The target is a glyoxalase from Verrucomicrobiota.

Target sequence: MRIKGLAFVGIPVTDMPRARAFYEGVLGLKVSEEMMSGKWVEYSLGTNTLAIASVGPQWLPSDQGTGAALEVENFDEAVKSLKNRNIPFVVEAYESPCCWMAIIKDPDGNNIVIHKLKPENEKEPCL

Starting nanobody, numbered sequentially along the chain: QVQLQESGGGLVQAGGSLRLSCAASGRSISDAFLGWYRQAPGKEREFVATINADGDTNYADSVKGRFTISRDNAKNTVYLQMNSLKPEDTAVYYCAALYVSYSSDPSDPGEVDDYWGQGTQVTVSS

Modelled complex:
Amino acid sequence: MRIKGLAFVGIPVTDMPRARAFYEGVLGLKVSEEMMSGKWVEYSLGTNTLAIASVGPQWLPSDQGTGAALEVENFDEAVKSLKNRNIPFVVEAYESPCCWMAIIKDPDGNNIVIHKLKPENEKEPCL
Amino acid sequence: QVQLQESGGGLVQAGGSLRLSCAASGRSISDAFLGWYRQAPGKEREFVATINADGDTNYADSVKGRFTISRDNAKNTVYLQMNSLKPEDTAVYYCAALYVSYSSDPSDPGEVDDYWGQGTQVTVSS
């Protein structure tokens, strides 16, 4: 078997209007496709796709599972915006040798990583 | 506590235009996720257009290039400009205002307070 790439990352949600208010309302994501009568919504993020889905009891949210890491253009601005909206931080903003990071939750408790890679001239190897 | 009042619906010929308005009262829309949804007879309610507090917009593929959502926070009002109308656009149009709120405890799930208008009929004749 030969893997060609990552097709998408899916995030299970339990209430699509509530989830869209977060992913589109708070995060500002652009809808690229909607399927299954609105139970599957895709956001194109450059060469990658993030999906949210409410597709049944076999795929449920988790507060201890895999989290998507979203690359932001300006980390301080993103954190300020999230703080102004009272979005809870699971992990407060911090700096590593290669990046800035924070972890927030969506309304279903799924972890979302807010990430900004450091410029090449400031970047050190991450552990 | 939030009330939404739609207006501007009616009967229009194919190729025509309408502008829907949704006036909110009881709470400012300035931090709301606003949208227009529609439901045709025998179909599920579908997303039409949304606009967030930062002015980012999303449109259903069926309306891209023809419909424009906008907000006027000073008038506490959201609009839908509908151009080049088609018979397939015939539906009841609902406005919605969604407010995301969280507790200070990150172990608690977030909540969304959603408010919906009563709907306004748009009928596009061929």

Every structure and every effect on binding described here comes from computation rather than experiment.

Swapped into the starting design, V100M boosts predicted binding. In the binder's CDR3, Val100 rests against target Ala21 alone, while the longer, flexible methionine also reaches Phe22 on the same helix. Nearby, binder Pro109 comes to lie against target Pro107, and binder Gly110 loses its backbone hydrogen bond to that residue. The wider nonpolar contact plausibly outweighs the lost bond, and this variant becomes the running best.

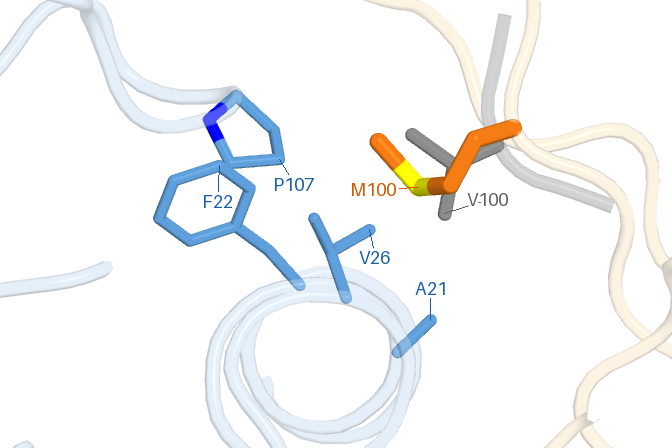
V100M with target Ala21, Phe22, Val26 and Pro107, showing the old side chain in gray, the new one in orange and the target's residues in blue. These views use one predicted model apiece and draw its polar contacts as dashes; the discussion ignores those that don't recur across predictions.

With A53S, predicted target engagement is comparable to the running best. Ala53 in CDR2 has no stable contact with the target, whereas serine hydrogen-bonds to target Arg85. A hydrogen bond at a protein surface often just replaces one to water, which may be why it brings no clear benefit. Alanine stays.

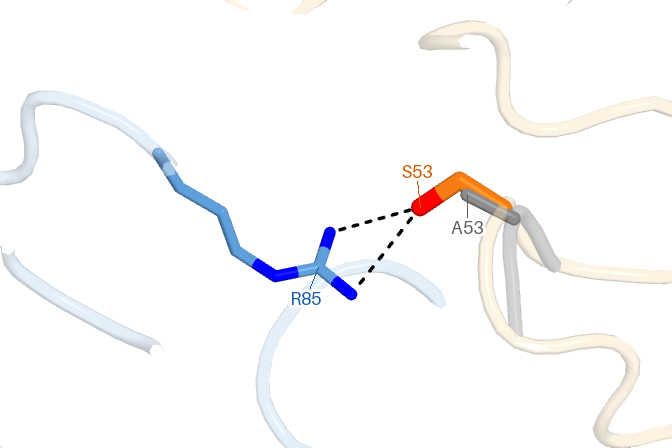
A53S shown with target Arg85.

Per the model, G110E probably does not alter affinity. Gly110 in CDR3 only grazes target Pro107, and glutamate instead lies against target Pro88. Binder Tyr102 also gains contact with target Arg85, but binder Pro109 comes away from target Pro107. It looks like an even trade, and the edit is not kept.

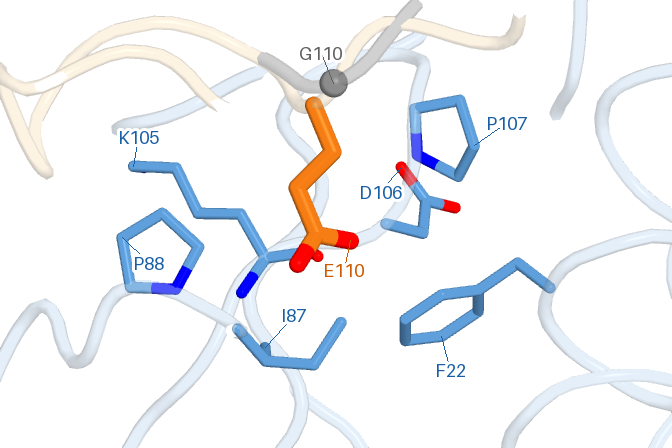
G110E among target Phe22, Ile87, Pro88, Lys105, Asp106 and Pro107.

Under N52S, predicted binding is impaired. Asn52 in CDR2 hydrogen-bonds to the backbone of target Glu24 and Gly25 and sits against Gly25, while serine hardly reaches either residue. Serine is polar too, but it is probably too short to stand in for the amide at this part of the helix. The running best keeps Asn52.

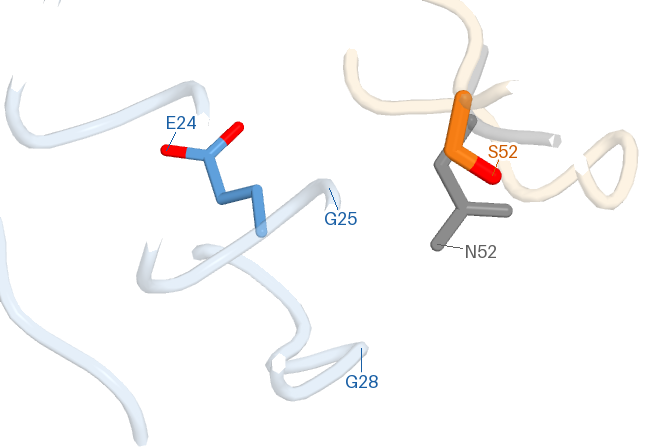
N52S beside target Glu24, Gly25 and Gly28.

Introduced into the running best, G110P strengthens computed binding. Where the CDR3 glycine merely brushes target Pro107, proline fits against target Lys105, Asp106 and Pro107, and binder Val112 picks up contact with Pro107 as well. Proline supplies a compact nonpolar ring and restricts a backbone that glycine leaves flexible, and either property could contribute. The edit is carried forward with V100M.

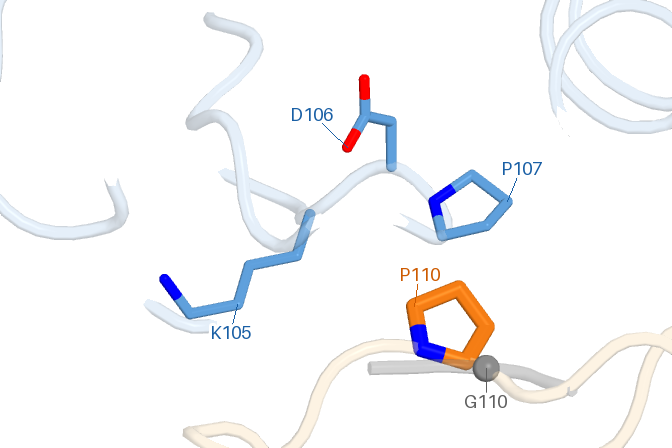
G110P with target Lys105, Asp106 and Pro107.

For D108F, modelled engagement is about level with the running best. Binder Asp108 in CDR3 only skims target Lys105, and phenylalanine does the same, so the large ring apparently finds nothing to bury itself against. Elsewhere, binder Glu44 forms a salt bridge with target Lys39 and binder Pro106 meets target Phe89, to no evident advantage. Aspartate is retained.

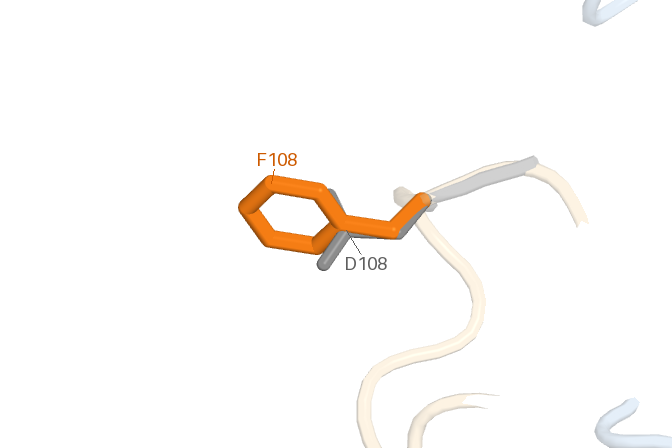
D108F on the binder, with no target residue near enough to be drawn.

According to the model, D56T probably lowers affinity. Asp56 in CDR2 has a marginal contact with target Gly28, and threonine has no lasting contact at all. The salt bridge between binder Glu44 and target Lys39 appears here too. These contacts do not really explain the drop, and the edit is discarded.

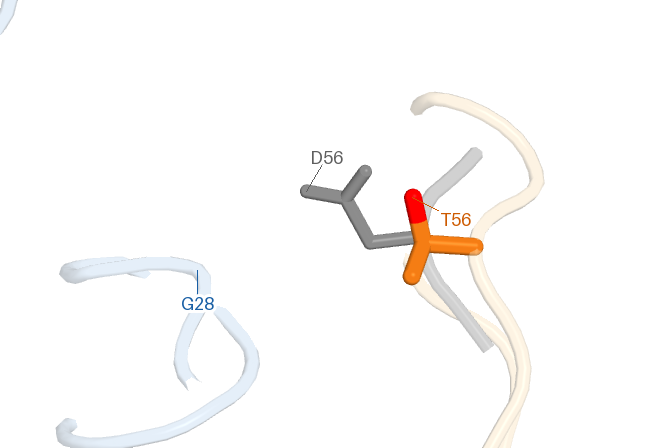
D56T near target Gly28.

Binding under Y102S is predicted to improve. Tyr102 in CDR3 lies along the target loop formed by Asn86, Ile87 and Pro88. Serine touches only Asn86, and binder Pro106 also loses its contact with target Pro88. The contacts alone do not account for the gain, though a bulky ring here might hinder the way the rest of CDR3 settles. Y102S joins V100M/G110P in the running best.

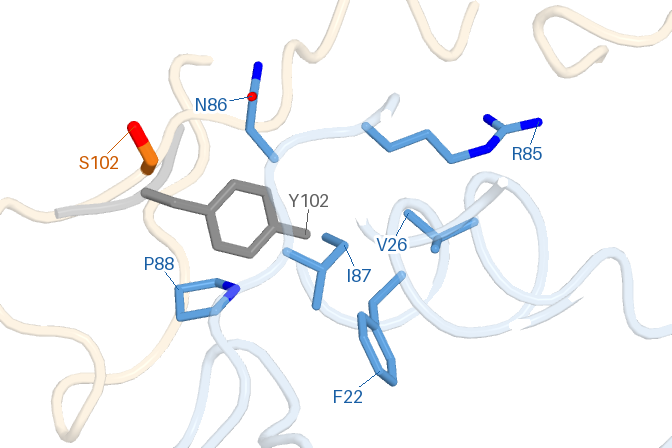
Y102S with target Phe22, Val26 and the stretch from Arg85 to Pro88.

Placed in the running best, F33V severely impairs predicted binding. Phe33 in CDR1 covers Arg20, Ala21, Glu24 and Gly25 on the target helix, while valine reaches only Ala21 and Gly25. Binder Thr50 and Asn52 lose their hydrogen bonds to target Glu24, and binder Phe47 leaves target Glu34.

New contacts do form: binder Asn52 bonds to the backbone of target Gly25, binder Met100 meets target Ile87, and binder Ser102 makes a backbone hydrogen bond with target Asn86. They do not compensate. The target's small alanine and glycine probably leave a shallow patch that a flat ring covers much better than a short, branched side chain. Phe33 stays.

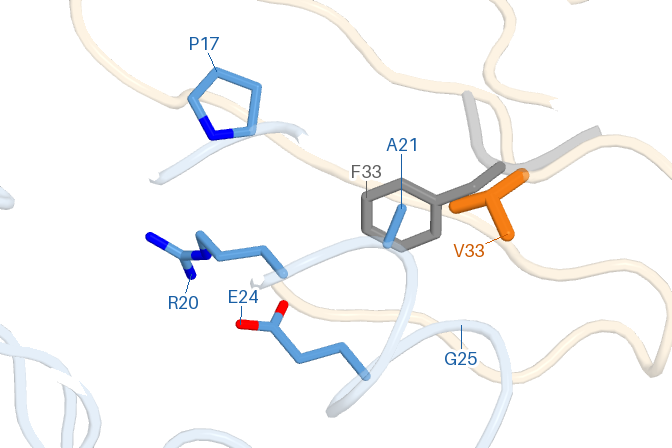
F33V facing target Pro17, Arg20, Ala21, Glu24 and Gly25.

With S102N, computed engagement is similar to that of the running best. Both serine and asparagine at this CDR3 position rest against target Asn86. The site seems to accept either small polar side chain, and serine remains in place.

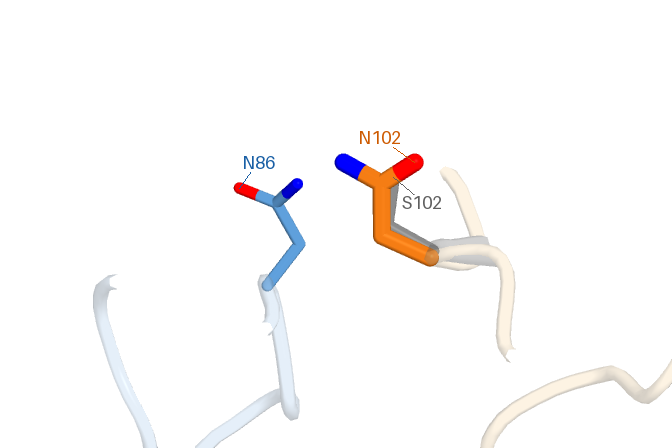
S102N next to target Asn86.

The model suggests that P110E lowers affinity. In the running best, binder Pro110 contacts target Pro88, Lys105, Asp106 and Pro107. Glutamate keeps only the last two, although it adds a backbone hydrogen bond with Asp106 and binder Pro109 gains contact with target Asp108. Losing the ring's fit and rigidity is a likely cause, consistent with glutamate doing no better than glycine earlier. The edit is dropped.

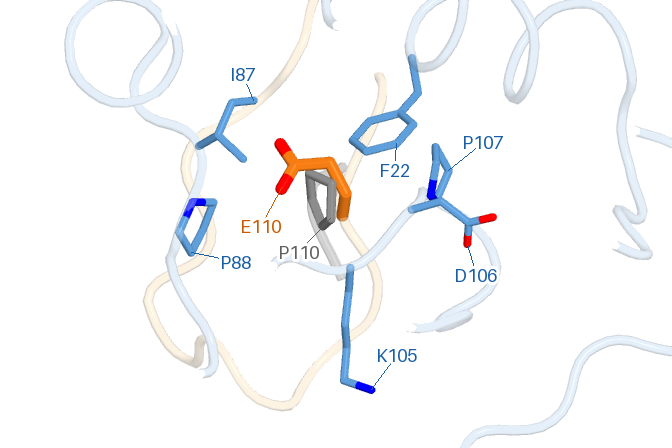
P110E surrounded by target Phe22, Ile87, Pro88, Lys105, Asp106 and Pro107.

Under P110Y, binding is expected to weaken. Tyrosine keeps all of proline's partners, extends to target Phe22 and Ile87, and hydrogen-bonds to the backbone of target Lys105. However, binder Met100 loses target Val26, and binder Pro109 trades target Pro107 and Gly109 for Lys105. The larger residue seems to make its contacts at the expense of its CDR3 neighbours, so proline is kept.

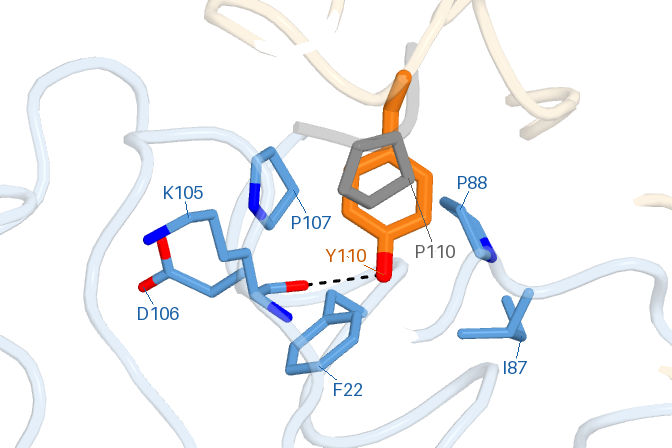
P110Y with target Phe22, Ile87, Pro88 and the stretch from Lys105 to Pro107.

Swapped into the running best, F33A sharply reduces modelled binding. Of the helix patch that the CDR1 phenylalanine covers, alanine retains only target Ala21 and gives up Arg20, Glu24 and Gly25. No other contacts change, which supports the idea that the missing ring is also the main problem with valine. The running best is unchanged.

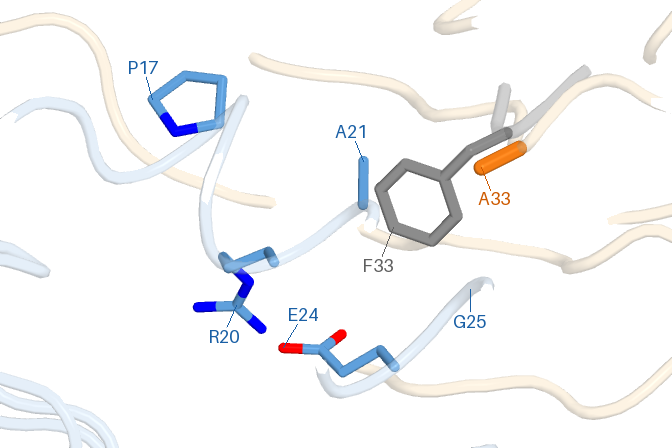
F33A opposite target Pro17, Arg20, Ala21, Glu24 and Gly25.

For P106A, predicted engagement is on a par with the running best. Binder Pro106 in CDR3 makes only glancing contact with target Pro88, Phe89 and Val90, as does alanine. This proline apparently has little packing to lose, and the edit is not carried forward.

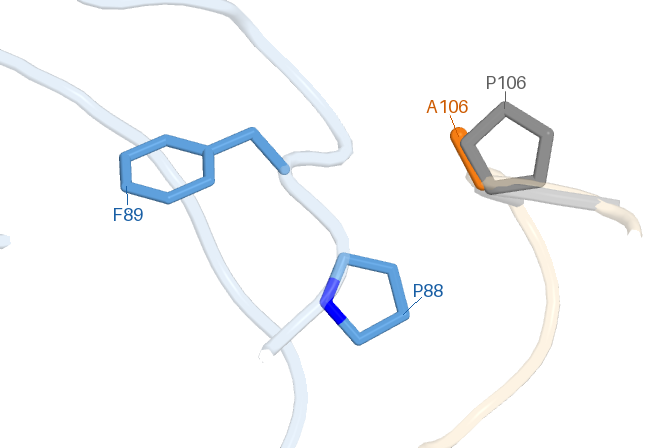
P106A beside target Pro88 and Phe89.

Per the model, P109G probably leaves affinity where it is. Binder Pro109 in CDR3 sits against target Pro107 and Gly109, whereas the glycine replacing it only brushes target Pro88, Lys105 and Asp106. Binder Pro106 gains target Pro88, and binder Pro110 gains target Phe22 while losing Lys105. The loop appears to redistribute its contacts at little net cost, and Pro109 stays.

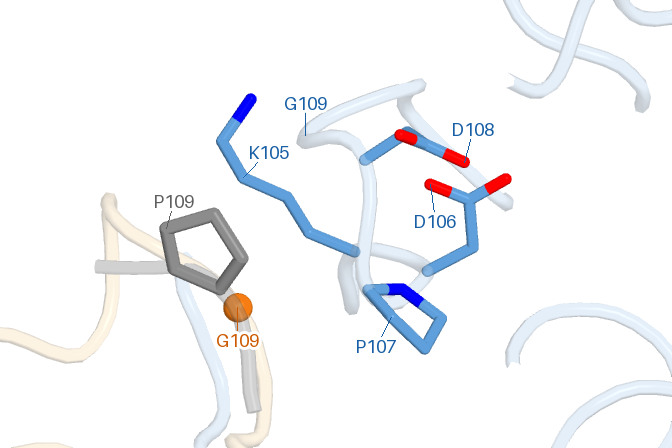
P109G alongside the target segment from Lys105 to Gly109.

Under D108L, predicted binding is preserved. Aspartate and leucine at this CDR3 position both scarcely reach target Pro88 and Lys105. As with phenylalanine, a nonpolar side chain seems to offer nothing this far from the target's surface, and the edit is left out.

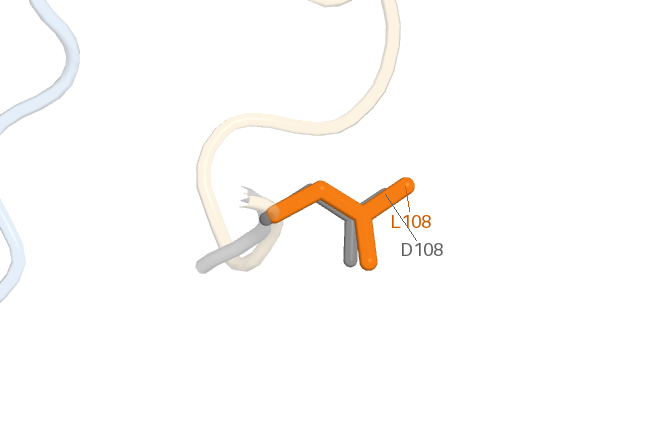
D108L on the binder, with no target residue close enough to show.

The best design overall is V100M/Y102S/G110P. Its predicted binding is far better than that of the starting nanobody, and its interface is modelled with confidence.

Final sequence: QVQLQESGGGLVQAGGSLRLSCAASGRSISDAFLGWYRQAPGKEREFVATINADGDTNYADSVKGRFTISRDNAKNTVYLQMNSLKPEDTAVYYCAALYMSSSSDPSDPPEVDDYWGQGTQVTVSS

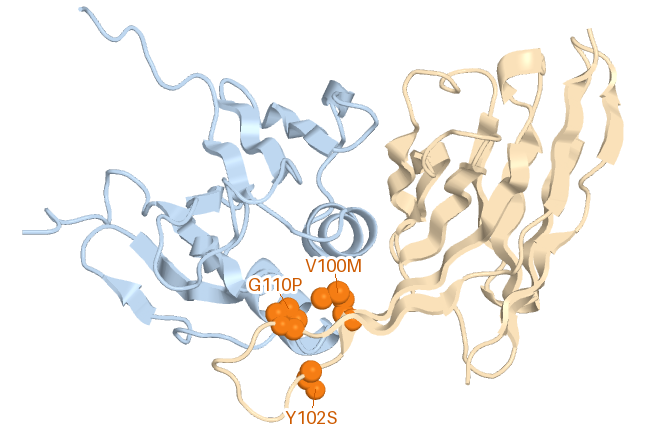
The whole final complex, with the target in pale blue, the binder in pale orange and the side chains of V100M/Y102S/G110P as orange spheres.

Against this target, the predictions favor a binder that covers the helical surface from Pro17 to Val26. The clearest requirement is a large, flat side chain at binder position 33, where phenylalanine far outperforms valine and alanine. On the same helix, they favor an asparagine at binder position 52 that can reach the target backbone, and a long nonpolar methionine at position 100. Binder Leu98 also lies on this helix, Thr50 and Asn58 hydrogen-bond to target Glu24, and binder Asp54 pairs with target Arg85, though no variant tests those positions.

Along the neighbouring target loops, the predictions favor a compact, rigid proline at binder position 110, against target Pro88 and Lys105 to Pro107, and a small polar residue at binder position 102, beside target Asn86. They also prefer aspartate to threonine at binder position 56, for reasons that remain unclear. Binder positions 53, 106, 108 and 109 tolerate the replacements tried but gain nothing from them. The changes to avoid in the binder are shrinking Phe33, shortening Asn52, replacing Pro110 with glutamate, and placing tyrosine at 102 or 110, even though it touches more of the target.